Q: The target's chain ends in a methionine, and that last residue lies in the binding site, against the second helix of a 67-residue, two-helix minibinder. The target is a VapC family toxin of a type II toxin-antitoxin system, from Nitrobacteraceae.
Target sequence: MKPALSGSVLYLDSNIFIYAVQKSHQWAEVAEGLLAAIEEGRVRAVASELVLAEVLAKPFADRNAAHIEQYQRLLSSGAGFSMAGVSREVLLLAAQLRGNKGLKLFDAIHVATAQLASRDYFLTQDERLGRALADQPKWLKLSEIM
Starting binder: DDDDDESDEDKEERKENAVEIAAAFFRAKDRKFRAAVASGDLEEAIDIIIRMIRFLERFIRNWEELQ

Modelled complex:
């Protein structure tokens, strides 16, 4: 694995944002560093708007206004970062991935979004999700960055 | 892919990426640290230092594995 991050576009699943907001995970600081580089425009990244549904449920249930605000700020398009919609084409491909690979619905939507966006790398620590990519796009782990 | 025989070129690229991420992390933490000191929030300032230490420990371990 040898991406030049400054010349690549990363697809991010929900866990990078969770690590950065909750700060208790072993990868919290690395996730923060990566997100800081993206915010500065040094690394380009894409995430699905599906992430909003995945990450906001808990802070809404907990009435945690600070986390709600943090996630909404992190999940806004800006320099180097864009949010991809959950289109009909994404959903049709996700259904195919669910049927062929047995993926959970949200995982299939993430993989479909990354494939249709033709991103260079999919960043996830989830082994099952990473293997399901079948190198389209290539799987990148945080340990391969730091 | 966690293969055993990463090329020298691949290792060098990972070193460059790690330094870029580290630089971004420290720039962000420096801004927050200065703000915490200016506002007298010592607990926040110390927490930032602790998290910078955690980052450096991981950076060093990763760097040593690339040698």
């Amino acid at each position: 694995m040898k991406p030049a991050l400054s010349g690549s576009v990363l697809y991010l699943d929900s866990n990078i944002f969770i690590y950065a907001v909750q700060k208790s995970h072993q990868w919290a600081e690395v996730a923060e560093g990566l997100l800081a580089a993206i915010e500065e425009g040094r690394v380009r990244a894409v995430a699905s708007e599906l992430v909003l549904a995945e990450v906001l449920a808990k802070p809404f249930a907990d009435r945690n206004a600070a986390h709600i605000e943090q996630y909404q700020r992190l999940l806004s398009s800006g320099a180097g970062f864009s949010m991809a919609g959950v289109s009909r084409e994404v959903l049709l491909l996700a259904a195919q991935l669910r049927g062929n690979k047995g993926l959970k619905l949200f995982d299939a939507i993430h993989v479909a979004t990354a494939q249709l966006a033709s991103r260079d790398y999919f960043l996830t620590q989830d082994e099952r999700l990473g293997r399901a990519l079948a190198d389209q796009p290539k799987w990148l782990k945080l340990s391969e960055i730091m | 892919d966690d293969d055993d025989d990463e090329s020298d070129e691949d290792k060098e690229e990972r070193k460059e990426n790690a330094v870029e991420i580290a630089a971004a992390f420290f720039r962000a933490k420096d801004r927050k640290f200065r703000a915490a000191v200016a506002s007298g929030d010592l607990e926040e300032a110390i927490d930032i230092i602790i998290r910078m230490i955690r980052f450096l420990e991981r950076f060093i371990r990763n760097w040593e594995e690339l040698q």
What holds the two together?

A: Every structure and every change in binding discussed here comes from computation, not measurement, so whether any design really binds is unknown. In the starting model, binder Phe55, Arg58, Phe59 and Asn62 on helix 2 rest against target Met146. On helix 1, binder Ile21, Ala24 and Phe25 lie along a helical stretch of the target that includes Glu29, Gly33 and Ala36. Binder Arg27 and Arg51 pair with target glutamates, and binder Asn17 hydrogen-bonds to the backbone of target Pro3 and Leu5.

Q: What does p.Ala24Leu + p.Phe25Leu + p.Phe55Ile do?

A: Predicted affinity falls sharply, and the starting design stays the current lead. Before, binder Ala24 sits on target Ala36 and Ala37, Phe25 on Glu29, Glu32 and Gly33, and Phe55 on Glu29 and Met146. Afterwards the model no longer settles on a placement, so there are no new contacts to read. Two aromatic rings are lost and a small residue is enlarged, all at once; which matters most can't be told.

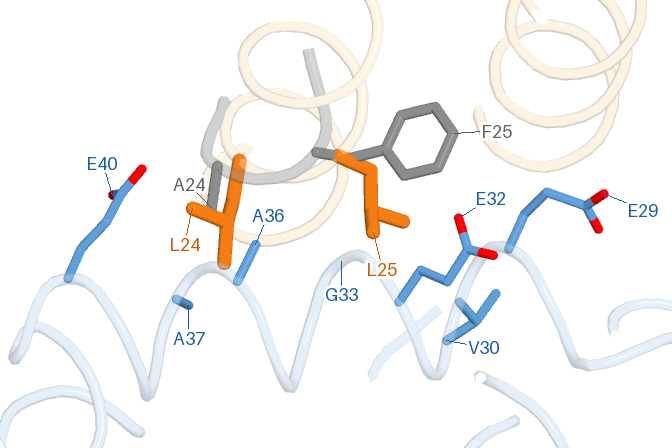
Binder p.Ala24Leu and p.Phe25Leu (old side chains gray, new ones orange), laid onto the earlier pose, with target Glu29, Glu32, Gly33, Ala36 and Ala37 among the residues in blue. These views use one predicted model apiece and draw its polar contacts as dashes; the text follows the consensus of the predictions, so the two can differ.

Q: And p.Arg54Asn, on helix 2?

A: Predicted affinity holds steady, so the substitution is not kept. Binder Arg54 lies against target Glu29; Asn54 stays there and adds a hydrogen bond to it. Elsewhere, binder Arg58 loses its hydrogen bond to the Gln26 side chain. The gain and the loss may roughly cancel.

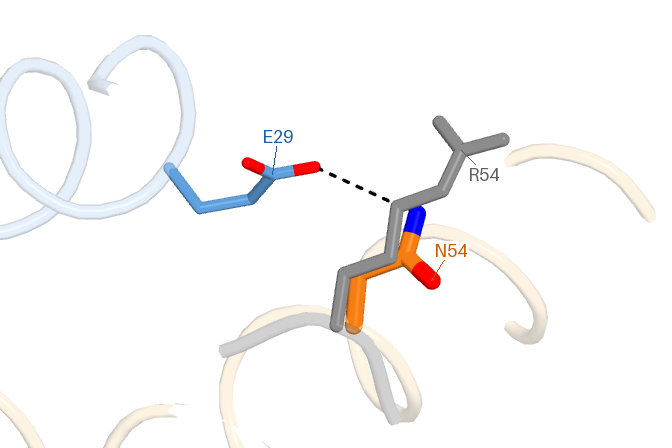
Binder p.Arg54Asn beside target Glu29.

Q: Next, p.Phe55Lys alone.

A: Predicted affinity drops steeply, and the lead is unchanged. Phe55 spans target Glu29 and Met146, but with Lys55 the model finds no placement it can trust. As the only substitution, it carries the whole effect. A likely reason is that a charged chain is a poor replacement for an aromatic ring against Met146, even with Glu29 close by.

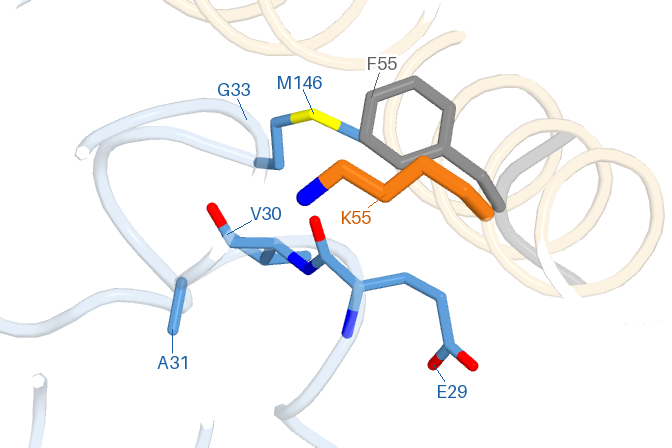
Binder p.Phe55Lys, laid onto the earlier pose, with target Glu29, Val30, Ala31, Gly33 and Met146.

Q: What about p.Glu20Ile on helix 1?

A: Predicted affinity rises, and Ile20 joins the current lead. Glu20 only grazes target Ser6, Arg42 and Val43; Ile20 grazes the same three plus Ala37. The contacts change too little to explain the gain fully, though a greasy side chain probably suits Val43 and Ala37 better than a charged one.

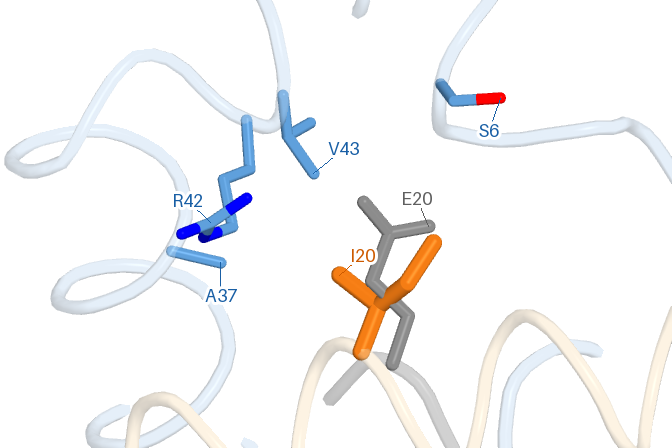
Binder p.Glu20Ile near target Ser6, Ala37, Arg42 and Val43.

Q: Then p.Glu6Gln + p.Arg51Lys + p.Arg58Gln?

A: Predicted affinity falls, and none of the three is kept. Arg51 forms salt bridges with target Glu29 and Glu32 and a hydrogen bond to the Lys23 backbone; Lys51 is left beside Lys23, a like charge. Gln58 keeps Trp27 but loses Arg58's hydrogen bond to the Gln26 backbone and its contact with Val30. Residue 6 has no steady contact either way. The lost polar contacts probably weigh on the design, but the two arginines can't be separated.

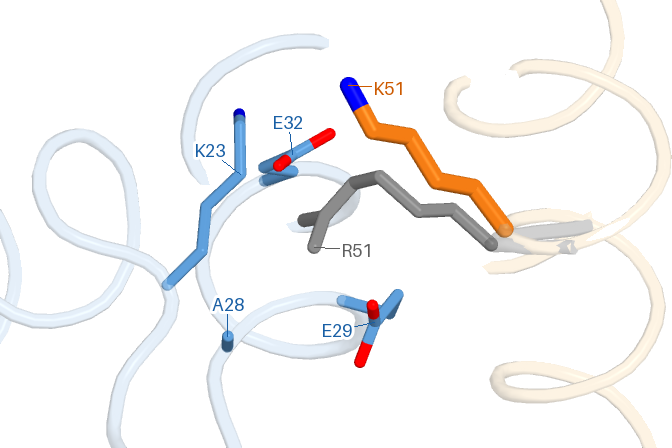
Binder p.Arg51Lys with target Lys23, Ala28, Glu29 and Glu32.

Q: Does p.Phe25Leu + p.Phe59Tyr fare any differently?

A: Predicted affinity falls sharply, and the lead stands. Phe25 covers target Glu29, Glu32 and Gly33, while Phe59 rests on Met146. With both altered, no dependable placement emerges. Leu25 gives up an aromatic ring and Tyr59 adds a hydroxyl near a greasy methionine; either could be at fault.

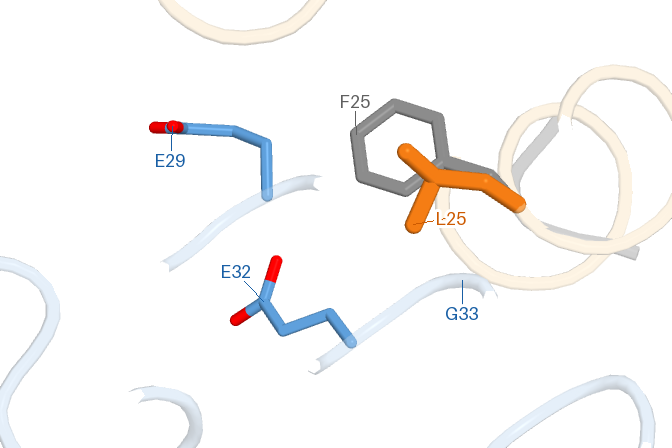
Binder p.Phe25Leu, laid onto the earlier pose, with target Glu29, Glu32 and Gly33.

Q: Consider p.Ala18Trp + p.Arg51Leu + p.Phe59Tyr.

A: Predicted affinity falls steeply again, and all three are dropped. Trp18 does gain a firmer hold on target Met146, which Ala18 only brushed. But Leu51 has none of Arg51's salt bridges to Glu29 and Glu32, Tyr59 loses Met146, and binder Phe55 and Asn62 lose it too. Uncharged Leu51 can't replace those ion pairs, though the bulky Trp18 may share the blame.

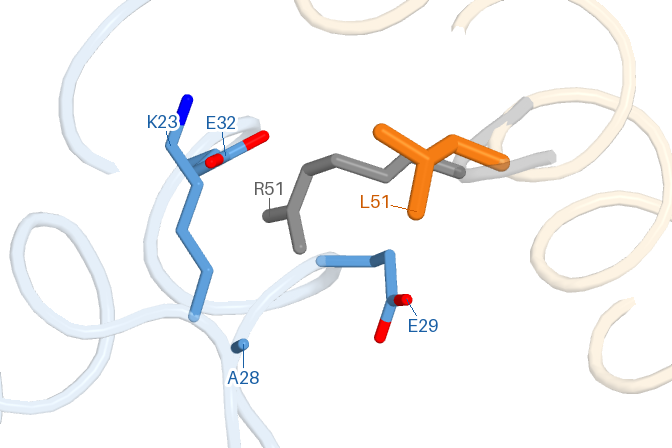
Binder p.Arg51Leu with target Lys23, Ala28, Glu29 and Glu32.

Q: What follows from p.Asp1Asn + p.Arg14Met?

A: Predicted affinity rises, and both substitutions enter the current lead. Residue 1 has no steady contact before or after. Arg14 sits on target Lys2; Met14 stays there and also reaches Glu144, while binder Arg58 gains Met146. Removing a positive charge from beside Lys2 plausibly helps.

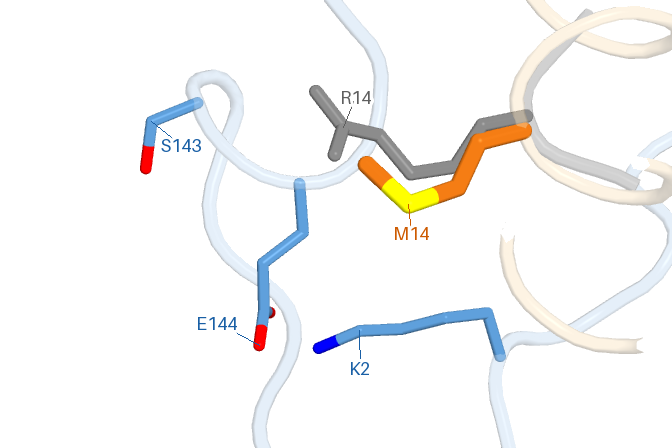
Binder p.Arg14Met with target Lys2, Ser143 and Glu144.

Q: And p.Glu13Gly + p.Ile21Leu + p.Arg54Glu + p.Arg58Tyr?

A: Predicted affinity falls sharply, so the lead is unaltered. Gly13 loses target Pro3 and Ala4, and Leu21 loses Leu5 while keeping Gly33, Leu34 and Met146. Glu54 is left just grazing Glu29, which carries the same charge. Tyr58 keeps Met146 and adds Glu29 and Val30, but gives up Trp27 and the hydrogen bond to the Gln26 backbone. The losses are spread over four positions, and none can be singled out.

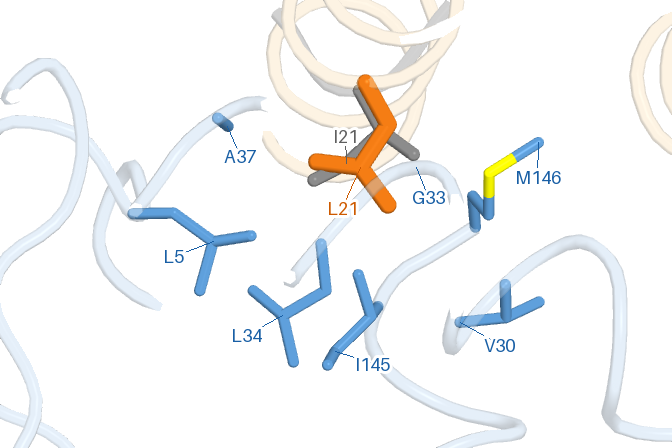
Binder p.Ile21Leu with target Leu5, Val30, Gly33, Leu34, Ala37, Ile145 and Met146.

Q: What of p.Asp10Glu + p.Glu13Ile + p.Ala23Glu + p.Lys29Asn, all on helix 1?

A: Predicted affinity rises, and all four are carried forward. Glu23 forms a new salt bridge with target Arg42, where Ala23 had no steady contact. Asn29 trades Lys29's salt bridge with Glu32 for a hydrogen bond, and binder Lys32 now pairs with Glu32. Glu10 keeps Met1 but loses Lys2; Ile13 keeps Ala4 but loses Pro3. The new opposite-charge pair at Arg42 is a reasonable source of the gain, though the four were never tested apart.

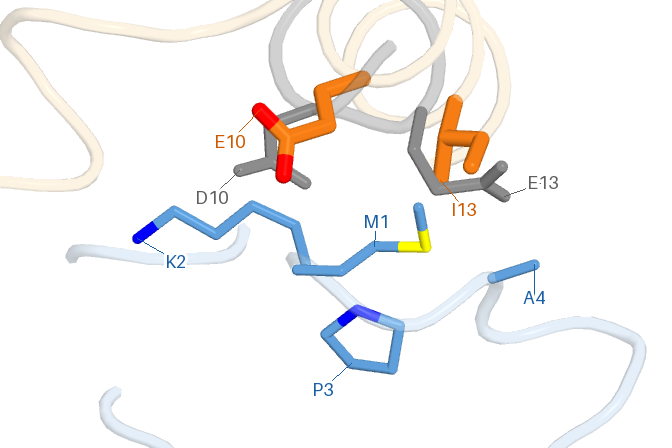
Binder p.Asp10Glu and p.Glu13Ile with target Met1, Lys2, Pro3 and Ala4.

Q: Now p.Asp3Tyr + p.Ser7Thr + p.Asn62Ile.

A: Predicted affinity stays about level, and the lead keeps its original residues. Asn62 and Ile62 both rest on target Met146. Tyr3 exchanges a glancing touch on Lys2 for one on Ser143, and residue 7 makes no steady contact. So little changes at the interface that a flat result is unsurprising.

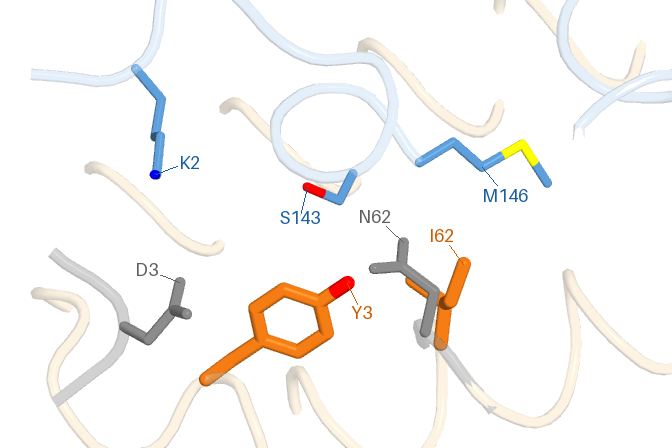
Binder p.Asp3Tyr and p.Asn62Ile with target Lys2, Ser143 and Met146.

Q: How does p.Ile20Ala + p.Arg27Phe do?

A: Predicted affinity falls sharply, and both are rejected. Ile20, which by now rests on target Arg42, shrinks to an alanine that just meets it. Phe27 can't form Arg27's salt bridge with Glu40 and only skims that residue. Losing the ion pair is a plausible cause, but the smaller residue 20 may contribute.

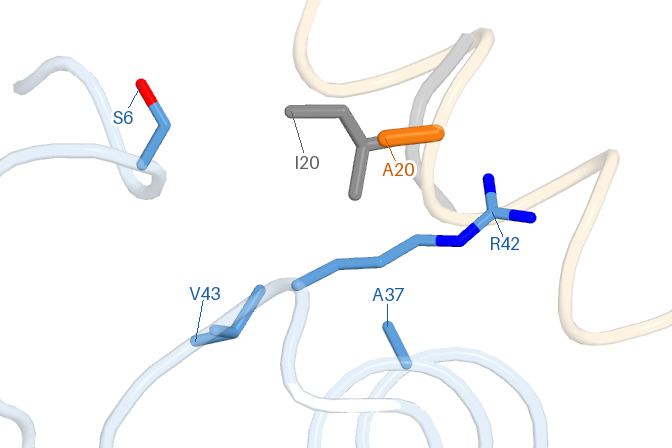
Binder p.Ile20Ala with target Ser6, Ala37, Arg42 and Val43.

Q: And p.Phe25Tyr + p.Arg54Lys?

A: Predicted affinity is essentially unchanged, so neither is adopted. Tyr25 keeps all of Phe25's contacts with target Glu29, Glu32 and Gly33, which suggests that an aromatic ring is what counts there. Lys54 only skims Glu29, losing Arg54's salt bridge, apparently at little cost.

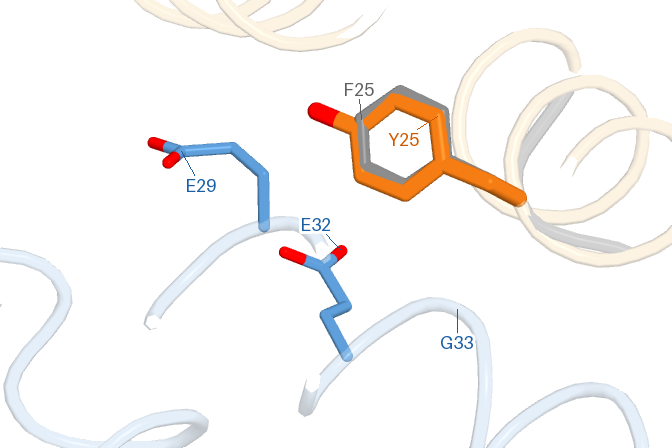
Binder p.Phe25Tyr with target Glu29, Glu32 and Gly33.

Q: What if Phe55 is simply cut back, as p.Phe55Ala?

A: Predicted affinity falls steeply, and the lead keeps Phe55. Ala55 still meets target Glu29 but no longer reaches Met146. Since nothing else was substituted, the effect belongs to this position, and the missing bulk against Met146 is the likely reason.

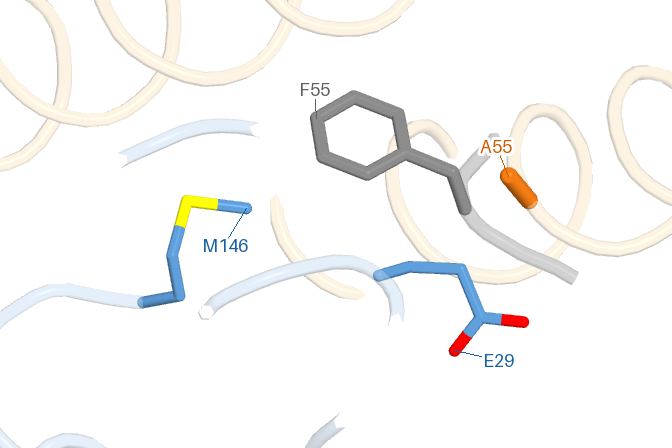
Binder p.Phe55Ala with target Glu29 and Met146.

Q: Try p.Asn17Gln + p.Ala24Tyr.

A: Predicted affinity falls sharply; the lead is untouched. The whole binder shifts on the target. Gln17 loses Asn17's hydrogen bonds to the backbone of Pro3 and Leu5, and Tyr24 loses Ala36 and Ala37. Tyrosine may be too large for the place alanine held, but the longer Gln17 could equally have disturbed the fit.

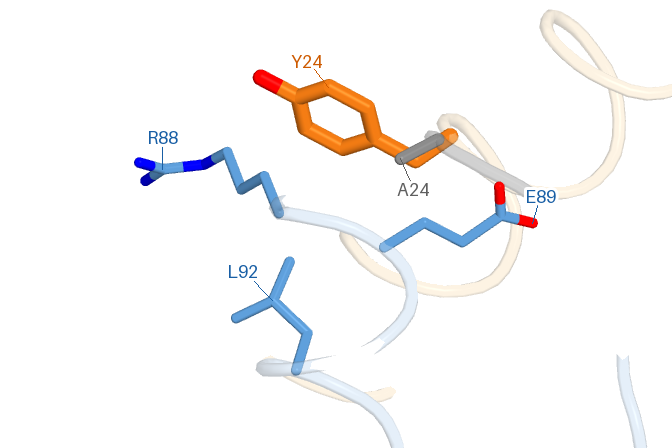
Binder p.Ala24Tyr, with the old binder laid onto the new pose and target Arg88, Glu89 and Leu92 drawn.

Q: Next comes p.Asp3Pro + p.Ala18Ser + p.Glu23Asp + p.Ala24Lys.

A: Predicted affinity falls sharply, and all four are discarded. In the lead, Ala24 lies on target Ala36 and Ala37, Glu23 pairs with Arg42, and residues 3 and 18 make only slight contact. The variant has no reliable placement to compare. A long, charged Lys24 facing two alanines is a suspect, not a proven cause.

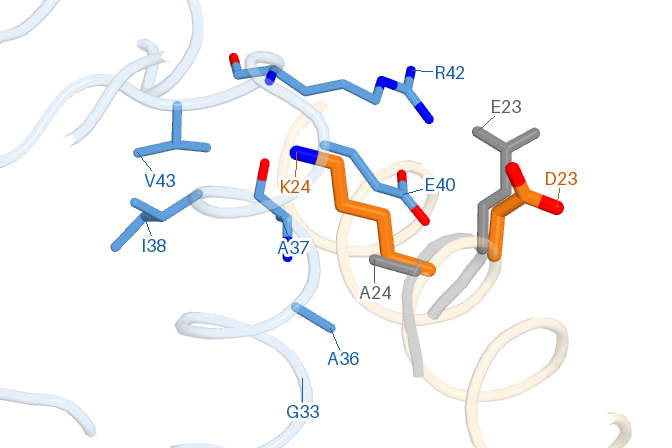
Binder p.Glu23Asp and p.Ala24Lys, laid onto the earlier pose, with target Gly33, Ala36, Ala37, Glu40 and Arg42 among the residues drawn.

Q: And p.Phe55His + p.Phe59Tyr?

A: Predicted affinity drops steeply, leaving the lead as it was. Both phenylalanines rest on target Met146, and Phe55 also on Glu29; the altered pair yields no trustworthy placement. Both replacements are aromatic but more polar, which may suit Met146 less well.

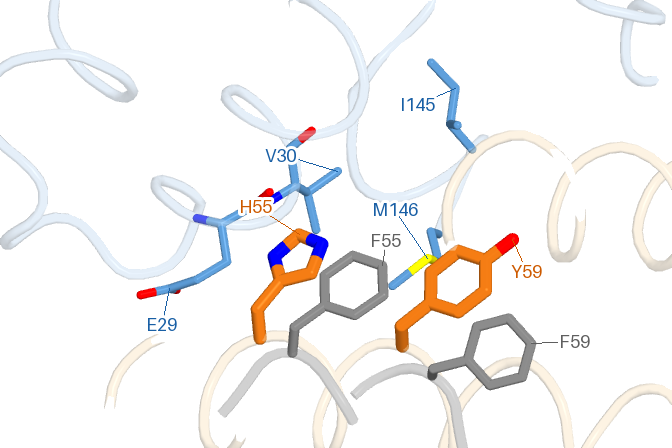
Binder p.Phe55His and p.Phe59Tyr, laid onto the earlier pose, with target Glu29, Val30, Ile145 and Met146.

Q: What about p.Asp2Asn + p.Glu10Leu + p.Arg51Glu?

A: Predicted affinity falls, and none is retained. Glu51 gains a salt bridge with target Lys23 but now sits near Glu32, a like charge, and loses its contact with Glu29. Leu10 trades Met1 for a faint touch on Lys2; residue 2 has no steady contact. The charge reversal beside target glutamates probably hurts, though Leu10 may add to it.

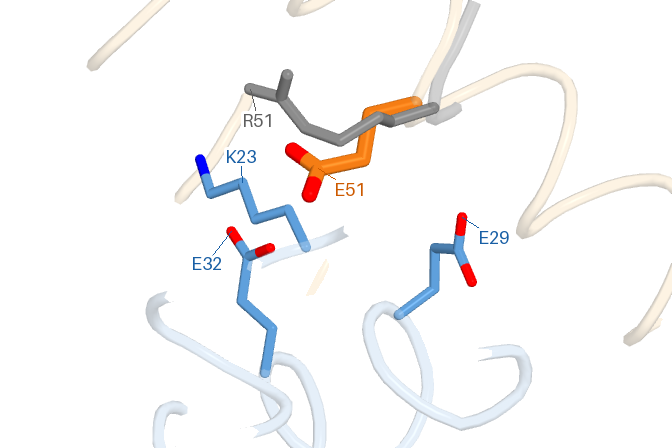
Binder p.Arg51Glu with target Lys23, Glu29 and Glu32.

Q: And p.Glu6Met + p.Ala28Leu + p.Glu65Lys?

A: Predicted affinity rises, and all three are kept. Leu28 settles on target Glu32 and Ala36, where Ala28 only brushed Ala36. Met6 and Lys65 have no steady contact, while binder Met14 now reaches Glu144 and Ile145. The larger greasy surface of Leu28 is the likeliest contributor, though it was not tested alone.

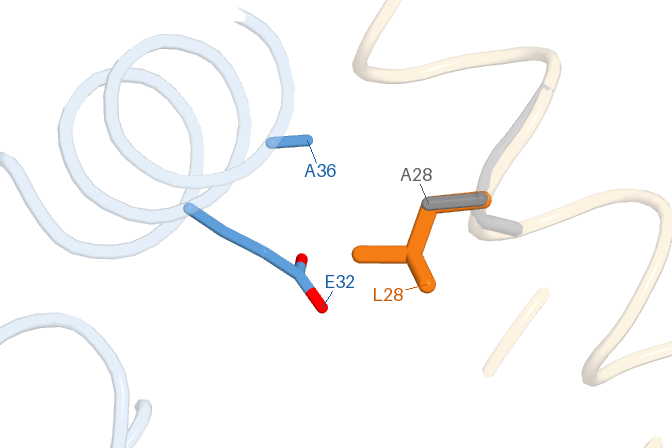
Binder p.Ala28Leu with target Glu32 and Ala36.

Q: Which design is the overall best?

A: This last lead, whose predicted affinity is far above that of the starting design.
Best design: NDDDDMSDEEKEIMKENAVIIAEAFFRLNDRKFRAAVASGDLEEAIDIIIRMIRFLERFIRNWEKLQ

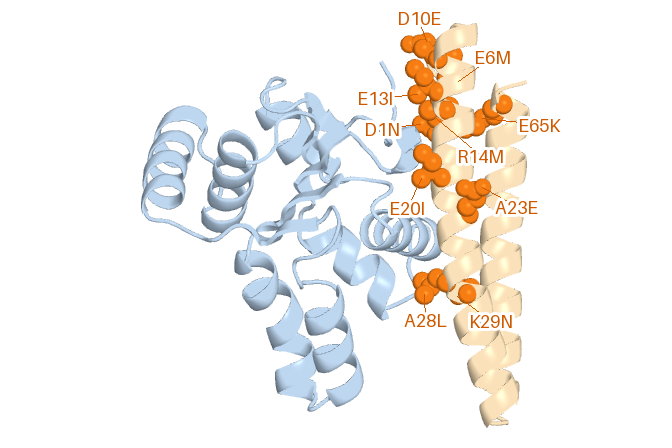
The whole final complex, target pale blue and binder pale orange, with side chains that differ from the start as orange spheres.

Q: So what does this target want from a binder?

A: The predictions favor an aromatic, greasy patch on helix 2 against target Met146. Phe55 is the clearest case: lysine and alanine each fail there alone. Phe59 looks similar, but tyrosine was only tried alongside other substitutions. At position 25 the predictions favor an aromatic ring, since tyrosine is tolerated and leucine appears only in designs that fall sharply.

Along target Ala36 and Ala37, they favor a small residue at 24; leucine, tyrosine and lysine all accompany sharp falls, never alone. Nearby, greasy side chains look welcome: isoleucine at 20, shown alone, and leucine at 28, with less certainty. Met14 suits the ground between target Lys2 and Glu144.

Charge should oppose charge. Arg51 faces Glu29 and Glu32, and lysine, leucine and glutamate there all come with losses, though always in company. Arg27 for Glu40 and Glu23 for Arg42 follow the same logic, and Asn17 appears worth keeping for its backbone hydrogen bonds. Positions 54 and 62 are more forgiving: asparagine at 54 changes little, as does isoleucine at 62. What to avoid, on these predictions, is polar or shortened side chains at 55, bulk at 24, and loss of the arginine at 51.